Designing an antibody against ThiS

The starting design was an antibody Fv modelled around the C-terminal tail and an adjoining surface of ThiS, a sulfur carrier protein from Gammaproteobacteria. Every structure and outcome here was computed, and none was measured.

Target: MQIMVNESPVSAESPITLSALLQQLNQSTMGMAVAVNQEICPKSQWDSHLLQNGDVVLLFQAIAGG

Starting design: VH: EVQLLESGGGLVQPGGSLRLSCAASGFTFDDYAMTWVRQAPGKGLEWVSSINGEDGITYYADSVKGRFTISRDNSKNTLYLQMNSLRAEDTAVYYCAKVEYDDTVGDYFYLWGRGTLVTVSS VL: DIQMTQSPSSLSASVGDRVTITCRASQSVIKLLNWYQQKPGKAPKLLIYAADKLQSGVPSRFSGSGSGTDFTLTISSLQPEDFATYYCQQTIMVPLTFGQGTKLEIK

Modelled complex:
């Protein structure tokens, strides 16, 4: 399936959690916040949030994130 | 009592240096990111710099990169801003603020100091 | 960088009026938008965080709305102590940016 991450297409296996996608991208989680389809996904939910084909993921840096 | 108190402002010549301090009390300083926001006379608010509490990652506005250094001393509950190569446009009241954070609402600044005035004479 | 544009830049109103102030972001900030009130000689005071969440201790006549790029701060019935300058702020990305401010004056 295809997921948009910061406006770039990423191919991923189905199903995939948000945390697994971040690991696939070799993305540091330090200070990172995530929105899926314009809604913030709390860090406590990254391990259980299943992404769907066409989801729009925004990675951004919160100053106090972590 | 929870509070922030800035100090170290004053009059300085262009090209000069100044170090601001922000003394924190009433909360666990180490746990929170901290921020400097400035306001030139008669102007709006401008974010200057932030420092993360956990890993000490620093962030700067482009207007101050390479000239200003944010730091913290957690043993003294104190935030610092070292300002070098000062310019007239750096003239402002400098506020420190504690960063509140939740991973559903992001960053917001509830606790502010009263500010300290920096004047860079023209 | 995300530019925040407030409208109007200044506003005159009477006690009891309903006041709206708008803030527009140059790109989506989702709901990561805060509102502050500032009186002369004082530090800013947080009113609203995350676009629509009222900070504890702030009167309920203040409310916020919007998401994406267009946001509104509303004062439902203006009180004498509400004459101040109001700023919006986005926190989705560094540099954190404030709107240029809206000065609310007594008519």
């Amino acid at each position: 399936m295809q997921i948009m991450v910061n406006e770039s297409p990423v191919s991923a296996e189905s199903p995939i959690t948000l945390s697994a996608l971040l690991q696939q991208l070799n993305q540091s989680t330090m200070g990172m916040a995530v929105a899926v389809n314009q809604e913030i996904c709390p860090k406590s939910q990254w391990d259980s949030h299943l992404l769907q084909n066409g989801d729009v993921v925004l990675l951004f840096q919160a100053i106090a994130g972590g | 009592e929870v509070q922030l108190l800035e100090s170290g402002g004053g009059l300085v010549q262009p090209g000069g240096s100044l170090r601001l301090s922000c003394a924190a009390s009433g909360f666990t300083f180490d746990d929170y990111a901290m921020t400097w926001v400035r306001q030139a006379p008669g102007k709006g608010l401008e974010w200057v710099s932030s420092i993360n509490g956990e890993d000490g990652i620093t962030y700067y506005a482009d207007s101050v990169k390479g000239r200003f250094t944010i730091s913290r001393d957690n043993s003294k509950n104190t935030l610092y801003l070292q300002m070098n190569s000062l310019r007239a446009e750096d003239t402002a009241v400098y506020y420190c603020a504690k960063v509140e954070y939740d991973d559903t609402v992001g960053d917001y600044f509830y606790l502010w100091g009263r500010g300290t005035l920096v004047t860079v004479s023209s | 960088d995300i530019q925040m544009t407030q409208s109007p830049s200044s506003l005159s109103a009477s006690v009891g009026d309903r006041v709206t102030i708008t803030c527009r972001a140059s790109q989506s900030v989702i709901k990561l938008l805060n509102w502050y009130q500032q009186k002369p000689g004082k530090a800013p005071k947080l009113l609203i965080y995350a676009a629509d969440k009222l900070q504890s201790g702030v009167p309920s006549r203040f409310s916020g709305s919007g998401s994406g790029t267009d946001f509104t701060l509303t004062i439902s019935s203006l009180q004498p102590e509400d004459f101040a300058t109001y700023y919006c702020q986005q926190t989705i990305m560094v540099p954190l940016t404030f709107g240029q401010g809206t000065k609310l004056e007594i008519k």

Antibody residues carry HC (heavy chain) or LC (light chain) and are numbered sequentially along each chain; all others belong to the target. Ile63 in the tail lay between the two chains, while HC Asn52 and HC Asp107 hydrogen-bonded to the tail's backbone. CDR-H3 also reached Pro42 and Lys43, and the LC rested on Gln38, Ile40 and Phe60. Each design was built on and compared with the best so far, called the template.

HC Tyr59→His / HC Thr104→Ser / LC Leu32→Arg / LC Ile92→Ser was predicted to weaken binding. No reliable pose emerged. Both replaced LC residues had lain against Phe60, so putting charged and polar groups on that nonpolar surface may have been costly.

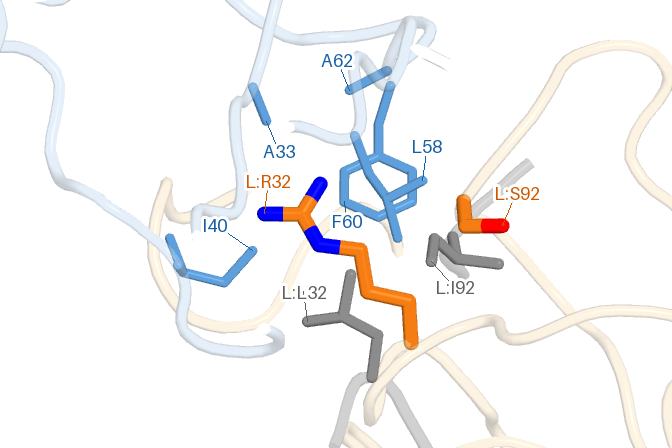
LC Ile92→Ser and LC Leu32→Arg near Ile40, Leu58 and Phe60, with old side chains gray, new ones orange and target residues blue. Only one of the repeated predictions is pictured each time, with dashes for its possible hydrogen bonds; only those that persist from model to model count as bonds in the text.

HC Asp107→Glu / LC Val94→Thr was expected to leave affinity about unchanged. The longer acid kept the hydrogen bonds to the Ile63 and Ala64 backbone, and threonine, shaped much like valine, still touched Ile63.

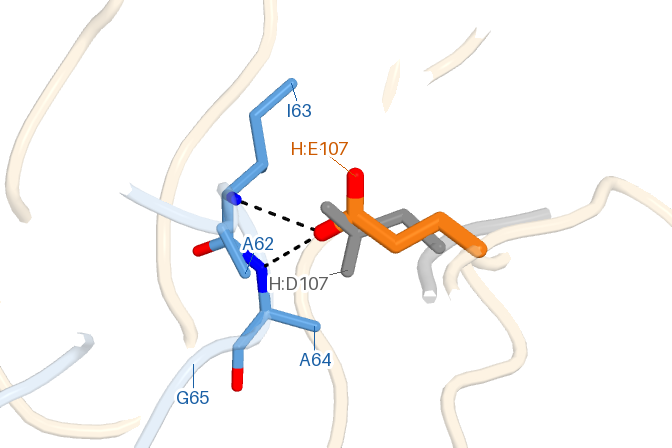
HC Asp107→Glu beside Ala62, Ile63 and Ala64.

For HC Ser50→Ile / HC Asp103→Ile, the prediction was much weaker binding. The complex could not be modelled with confidence. Isoleucine cannot make the side-chain hydrogen bond that HC Asp103 offered the Lys43 backbone, and at HC 50 it may have crowded Ile63.

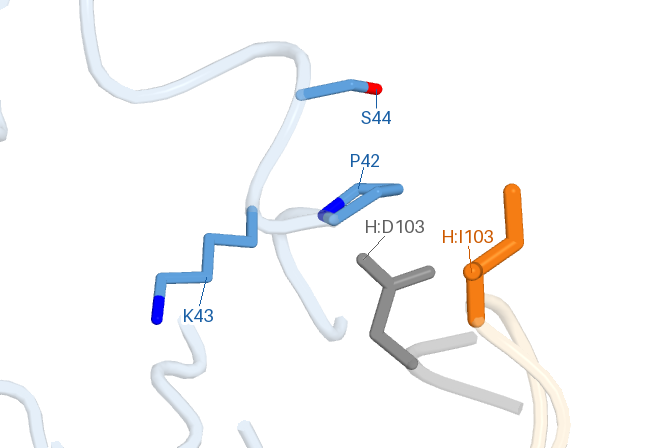
HC Asp103→Ile, laid onto the earlier pose, near Pro42 and Lys43.

HC Asp103→Tyr / HC Thr104→Ile / HC Asp107→Val / LC Ile30→Phe was expected to reduce affinity sharply. Its placement was uncertain. It removed both CDR-H3 carboxylates that had bonded to target backbone, a plausible cause among the four edits.

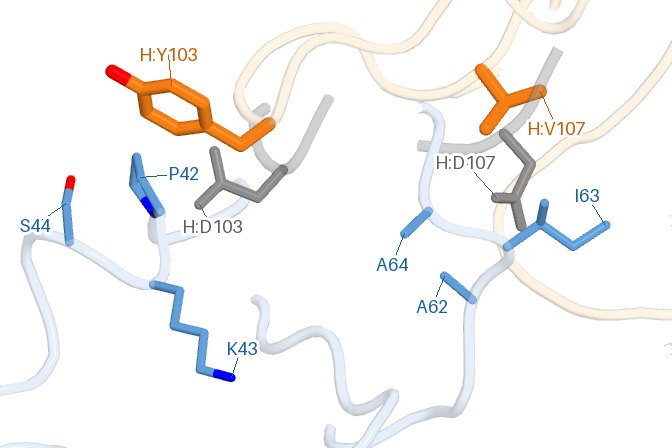
HC Asp103→Tyr and HC Asp107→Val with Pro42, Lys43, Ile63 and Ala64.

HC Ala33→Met / HC Ile57→Tyr / HC Asp107→Val / LC Leu32→Met was predicted to weaken binding greatly, and gave no dependable pose. Valine again removed the acid that held the tail, while methionine at HC 33 added bulk where a methyl group had met Ile63 and Ala64.

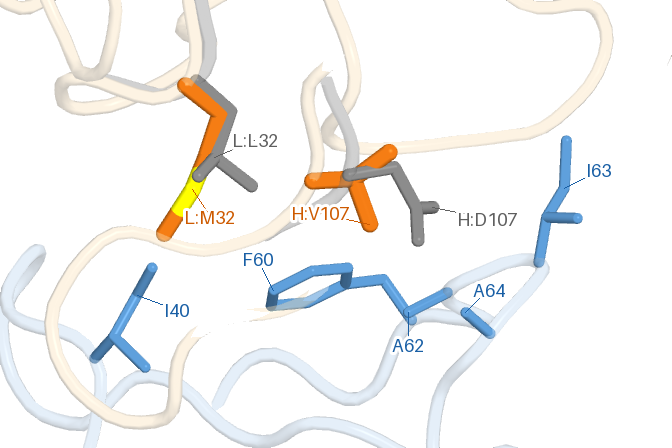
HC Asp107→Val and LC Leu32→Met, laid onto the earlier pose, near Ile40, Phe60, Ile63 and Ala64.

With HC Thr104→Ser / HC Asp107→Glu / HC Tyr110→Asp / LC Val94→Thr, expected affinity stayed about level. Serine only grazed Pro42, but glutamate preserved the bonds to the tail. HC 110 had no lasting target contact in either form.

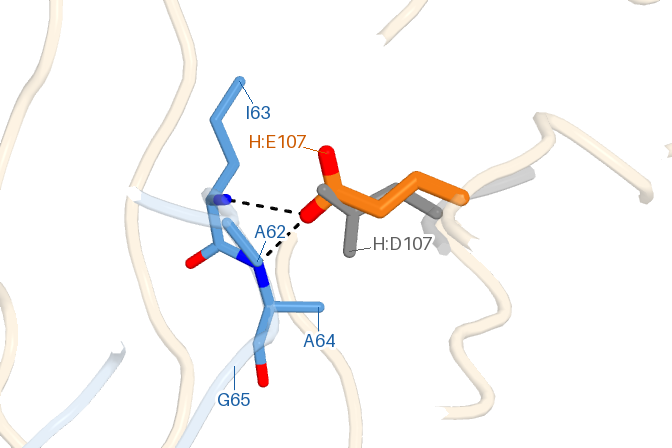
HC Asp107→Glu alongside Ala62 through Gly65.

HC Val99→Ile / HC Thr104→Ser / HC Asp107→Glu / LC Ile92→Leu was predicted to strengthen binding, and became the template. LC Leu92 reached Leu58 as well as Phe60, and HC 99 traded contact with Ala64 for Ile63. The serine and glutamate had appeared together without benefit, so better nonpolar fit seemed the likelier explanation.

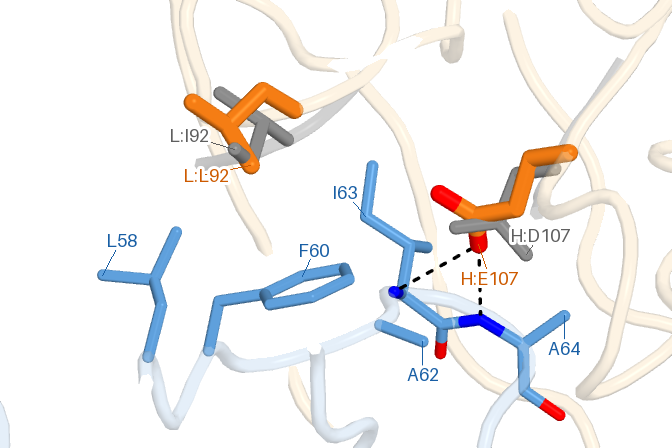
HC Asp107→Glu and LC Ile92→Leu with Leu58, Phe60, Ile63 and Ala64.

HC Asn52→Val / HC Ile99→Val / HC Tyr101→Leu / HC Asp103→Trp was expected to reduce affinity severely. No convincing pose was found. The edits removed side chains that had bonded to the Ile63 and Lys43 backbone, along with the ring covering Ala62, Ala64 and Gly65.

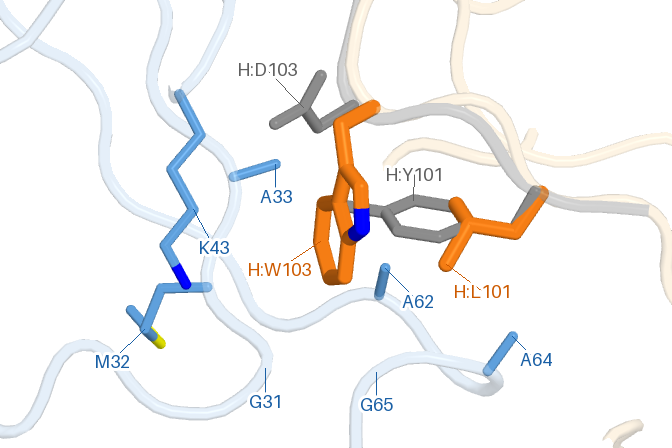
HC Asp103→Trp and HC Tyr101→Leu near Lys43, Ala62, Ala64 and Gly65.

HC Glu54→Lys / HC Phe109→Leu made little difference to predicted binding. HC 54 merely brushed Gly66 with either charge, and HC 109 stayed off the target, which may explain the tolerance. The template was kept.

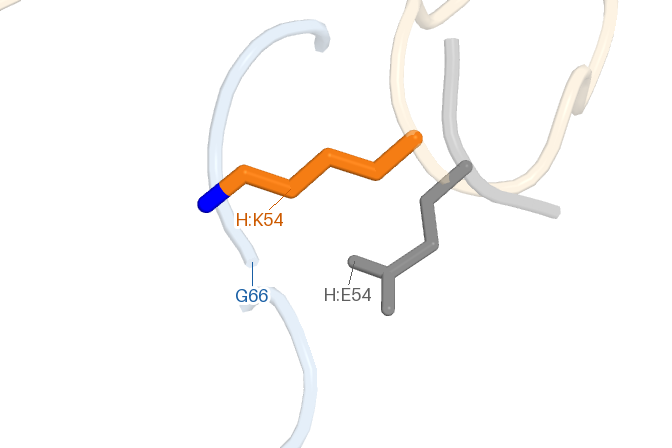
HC Glu54→Lys near Gly66.

HC Asn52→Thr / HC Asp103→Gly / LC Ile30→Tyr / LC Leu92→Phe was predicted to weaken binding. The pose moved, and the hydrogen bonds from HC 52 to Ile63 and HC 103 to Lys43 disappeared. LC Tyr30 left Gln38 and Ile40 for Asn6, Glu7 and Leu58. New bonds to the backbone of Asn6 and Ile40 apparently did not compensate.

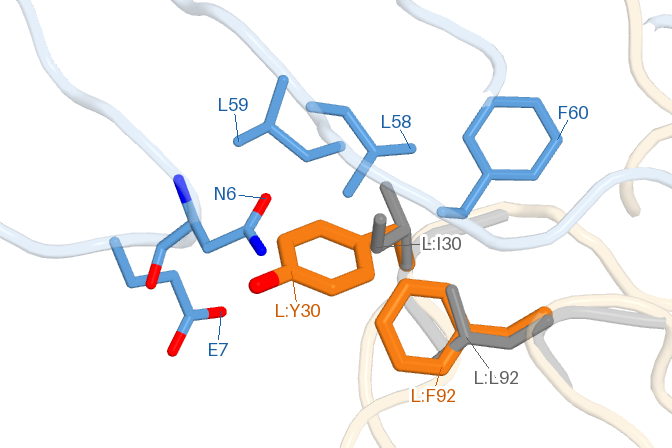
LC Ile30→Tyr and LC Leu92→Phe near Asn6, Glu7, Leu58 and Phe60, with the old binder laid onto the new pose.

HC Ile57→Ser / LC Ile30→Leu / LC Val94→Thr / LC Leu96→Trp was expected to enhance affinity, and all four edits were carried forward. LC Leu30 added Ala35 and Phe60 to its contacts with Gln38 and Ile40, perhaps because leucine branches farther from the backbone. LC Trp96 offered Ile63 a broader surface, while HC 57 remained out of contact. Their shares of the gain were not separated.

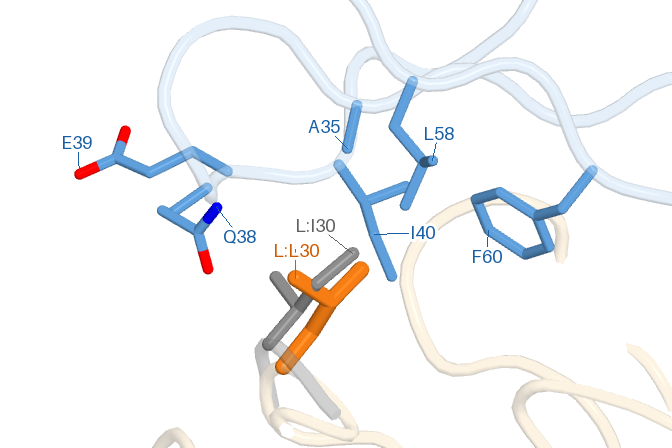
LC Ile30→Leu among Ala35, Gln38, Ile40 and Phe60.

Predicted binding held about steady with HC Ile99→Val / HC Asp103→Glu, and the template stayed. Valine still met Ala64, and glutamate kept both the Pro42 contact and the Lys43 backbone bond. Either acid therefore seemed to suit HC 103.

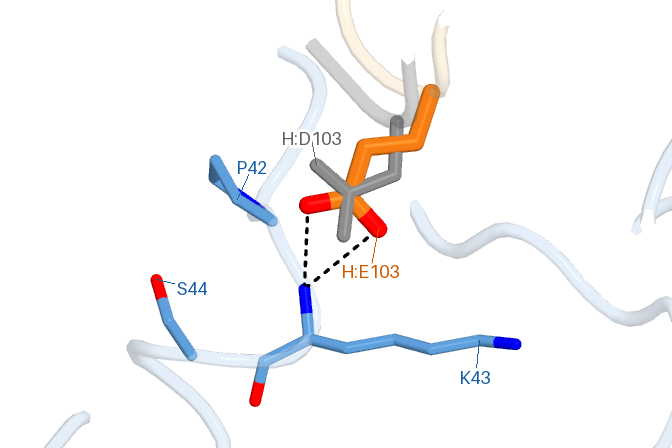
HC Asp103→Glu beside Pro42 and Lys43.

HC Asn52→Val / HC Tyr59→Trp / HC Ser104→Leu / HC Glu107→Met was expected to reduce affinity greatly. Valine lost the template's bonds to the Ile63 and Gly65 backbone, and methionine lost those to Ile63 and Ala64. Tryptophan reached Gln61 and HC Asp31 gained a backbone bond to Gly66, but these seemed poor substitutes for polar partners along the tail.

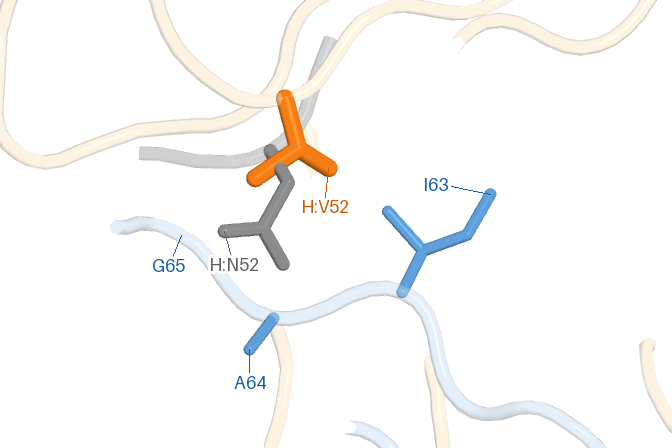
HC Asn52→Val next to Ile63, Ala64 and Gly65.

LC Leu30→Ile / LC Leu32→Ile was predicted to weaken binding markedly. LC 30 lost Ala35, Ile40 and Phe60, retaining only Gln38, whereas LC 32 kept both its partners. This pointed toward LC 30 and suggested that shape mattered even between isomers.

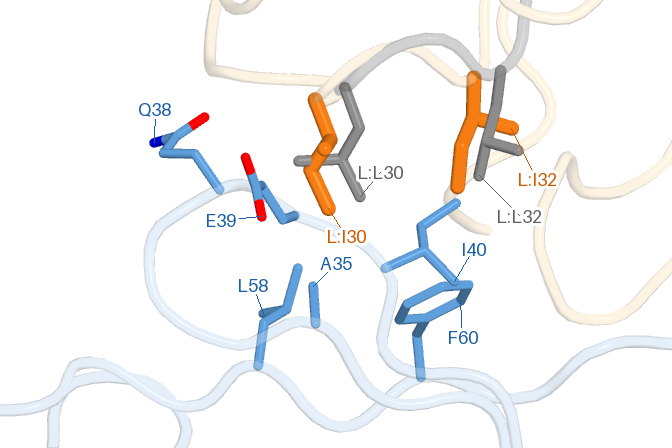
LC Leu30→Ile and LC Leu32→Ile near Ala35, Gln38, Ile40 and Phe60.

HC Gly53→Ser / HC Tyr108→Trp was expected to enhance affinity, and became the template. Neither position touched the target steadily, so direct contacts did not explain the gain. Elsewhere, HC Ser50 met Ile63, HC Asp55 met Met30, and HC Glu107 exchanged packing on Ala64 for Ala62, possibly through a small adjustment of the loops.

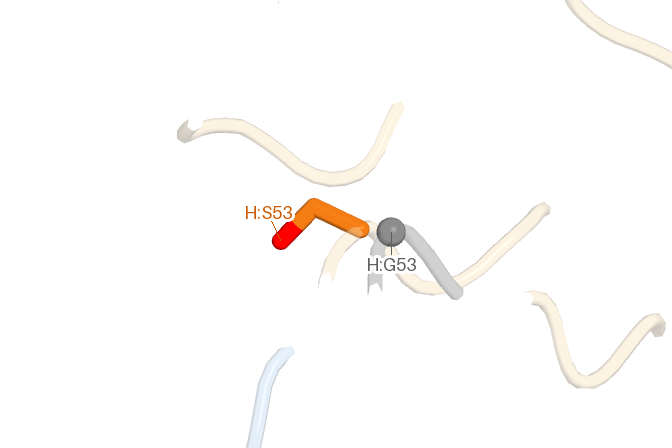
HC Gly53→Ser, with no target residue close enough to draw.

For HC Ser104→Gly / HC Glu107→Asp / HC Tyr110→Asp / LC Leu30→Ile, much weaker binding was predicted. LC 30 gave up Leu58 and Phe60, again keeping only Gln38, and glycine scarcely reached Pro42. Aspartate at HC 107 bonded only to Ala64, although it had made both tail bonds in the starting design, so its fit probably depended on its surroundings.

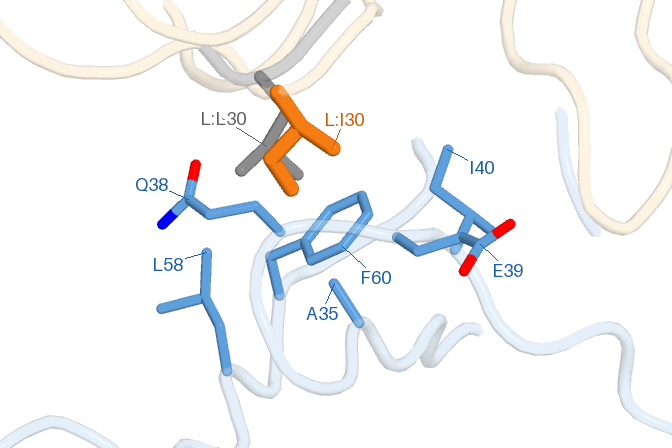
LC Leu30→Ile near Gln38, Leu58 and Phe60.

HC Phe109→Leu / LC Met93→Leu was expected to reduce affinity substantially. Neither original residue had steady target contact, yet the pose shifted and HC Asn52 lost its bond to Ile63. LC Leu93 just grazed Phe60. The HC edit had been tolerated earlier, which cast suspicion on LC 93, though the template had since changed.

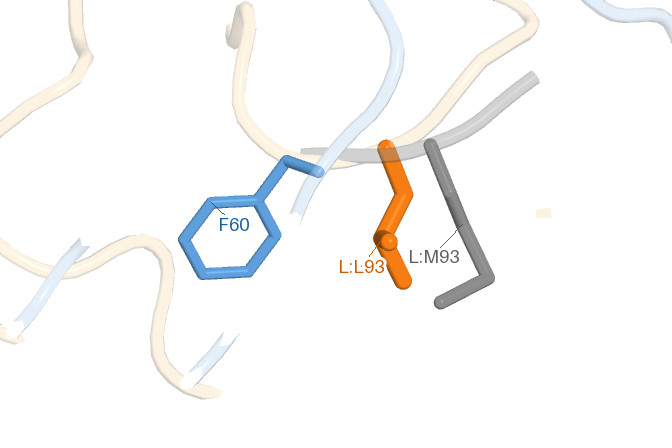
LC Met93→Leu near Phe60.

The best design overall was the template formed by HC Gly53→Ser / HC Tyr108→Trp, which also carried HC Ile57→Ser / HC Val99→Ile / HC Thr104→Ser / HC Asp107→Glu / LC Ile30→Leu / LC Ile92→Leu / LC Val94→Thr / LC Leu96→Trp. It was predicted to bind far more strongly than the start, with moderate confidence in the modelled interface.

Best design: VH: EVQLLESGGGLVQPGGSLRLSCAASGFTFDDYAMTWVRQAPGKGLEWVSSINSEDGSTYYADSVKGRFTISRDNSKNTLYLQMNSLRAEDTAVYYCAKIEYDDSVGEWFYLWGRGTLVTVSS VL: DIQMTQSPSSLSASVGDRVTITCRASQSVLKLLNWYQQKPGKAPKLLIYAADKLQSGVPSRFSGSGSGTDFTLTISSLQPEDFATYYCQQTLMTPWTFGQGTKLEIK

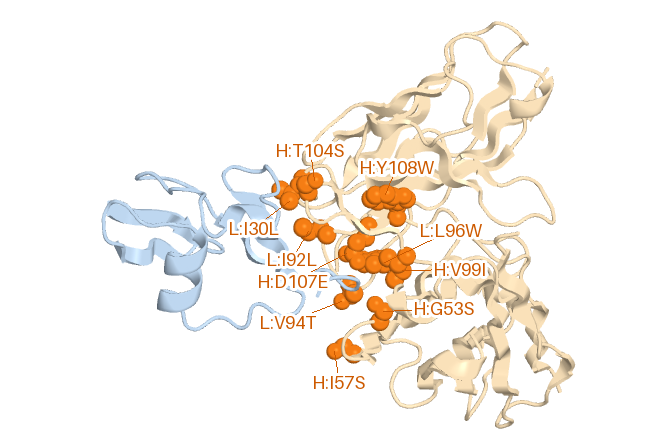
The whole complex, with the target pale blue, the binder pale orange and side chains that differ from the start as orange spheres.

The predictions favored polar partners for the target's exposed backbone: asparagine at HC 52 for Ile63 and Gly65, an acid at HC 107 (glutamate in the best design) for Ile63 and Ala64, and either acid at HC 103 for Lys43. Around the tail's side chains, they favored small residues at HC 33 and 50, valine or isoleucine at HC 99, tyrosines at HC 59 and 101, and tryptophan at LC 96. The patch around Phe60 was best served by leucines at LC 30, 32 and 92.

Designs fared worse when they put nonpolar side chains in place of the backbone partners, brought charged or polar ones against Phe60, or returned LC 30 to isoleucine. Positions with little contact, such as LC 93, could not be assumed safe to change. Because edits always came in groups, these preferences remained inferences about predicted binding.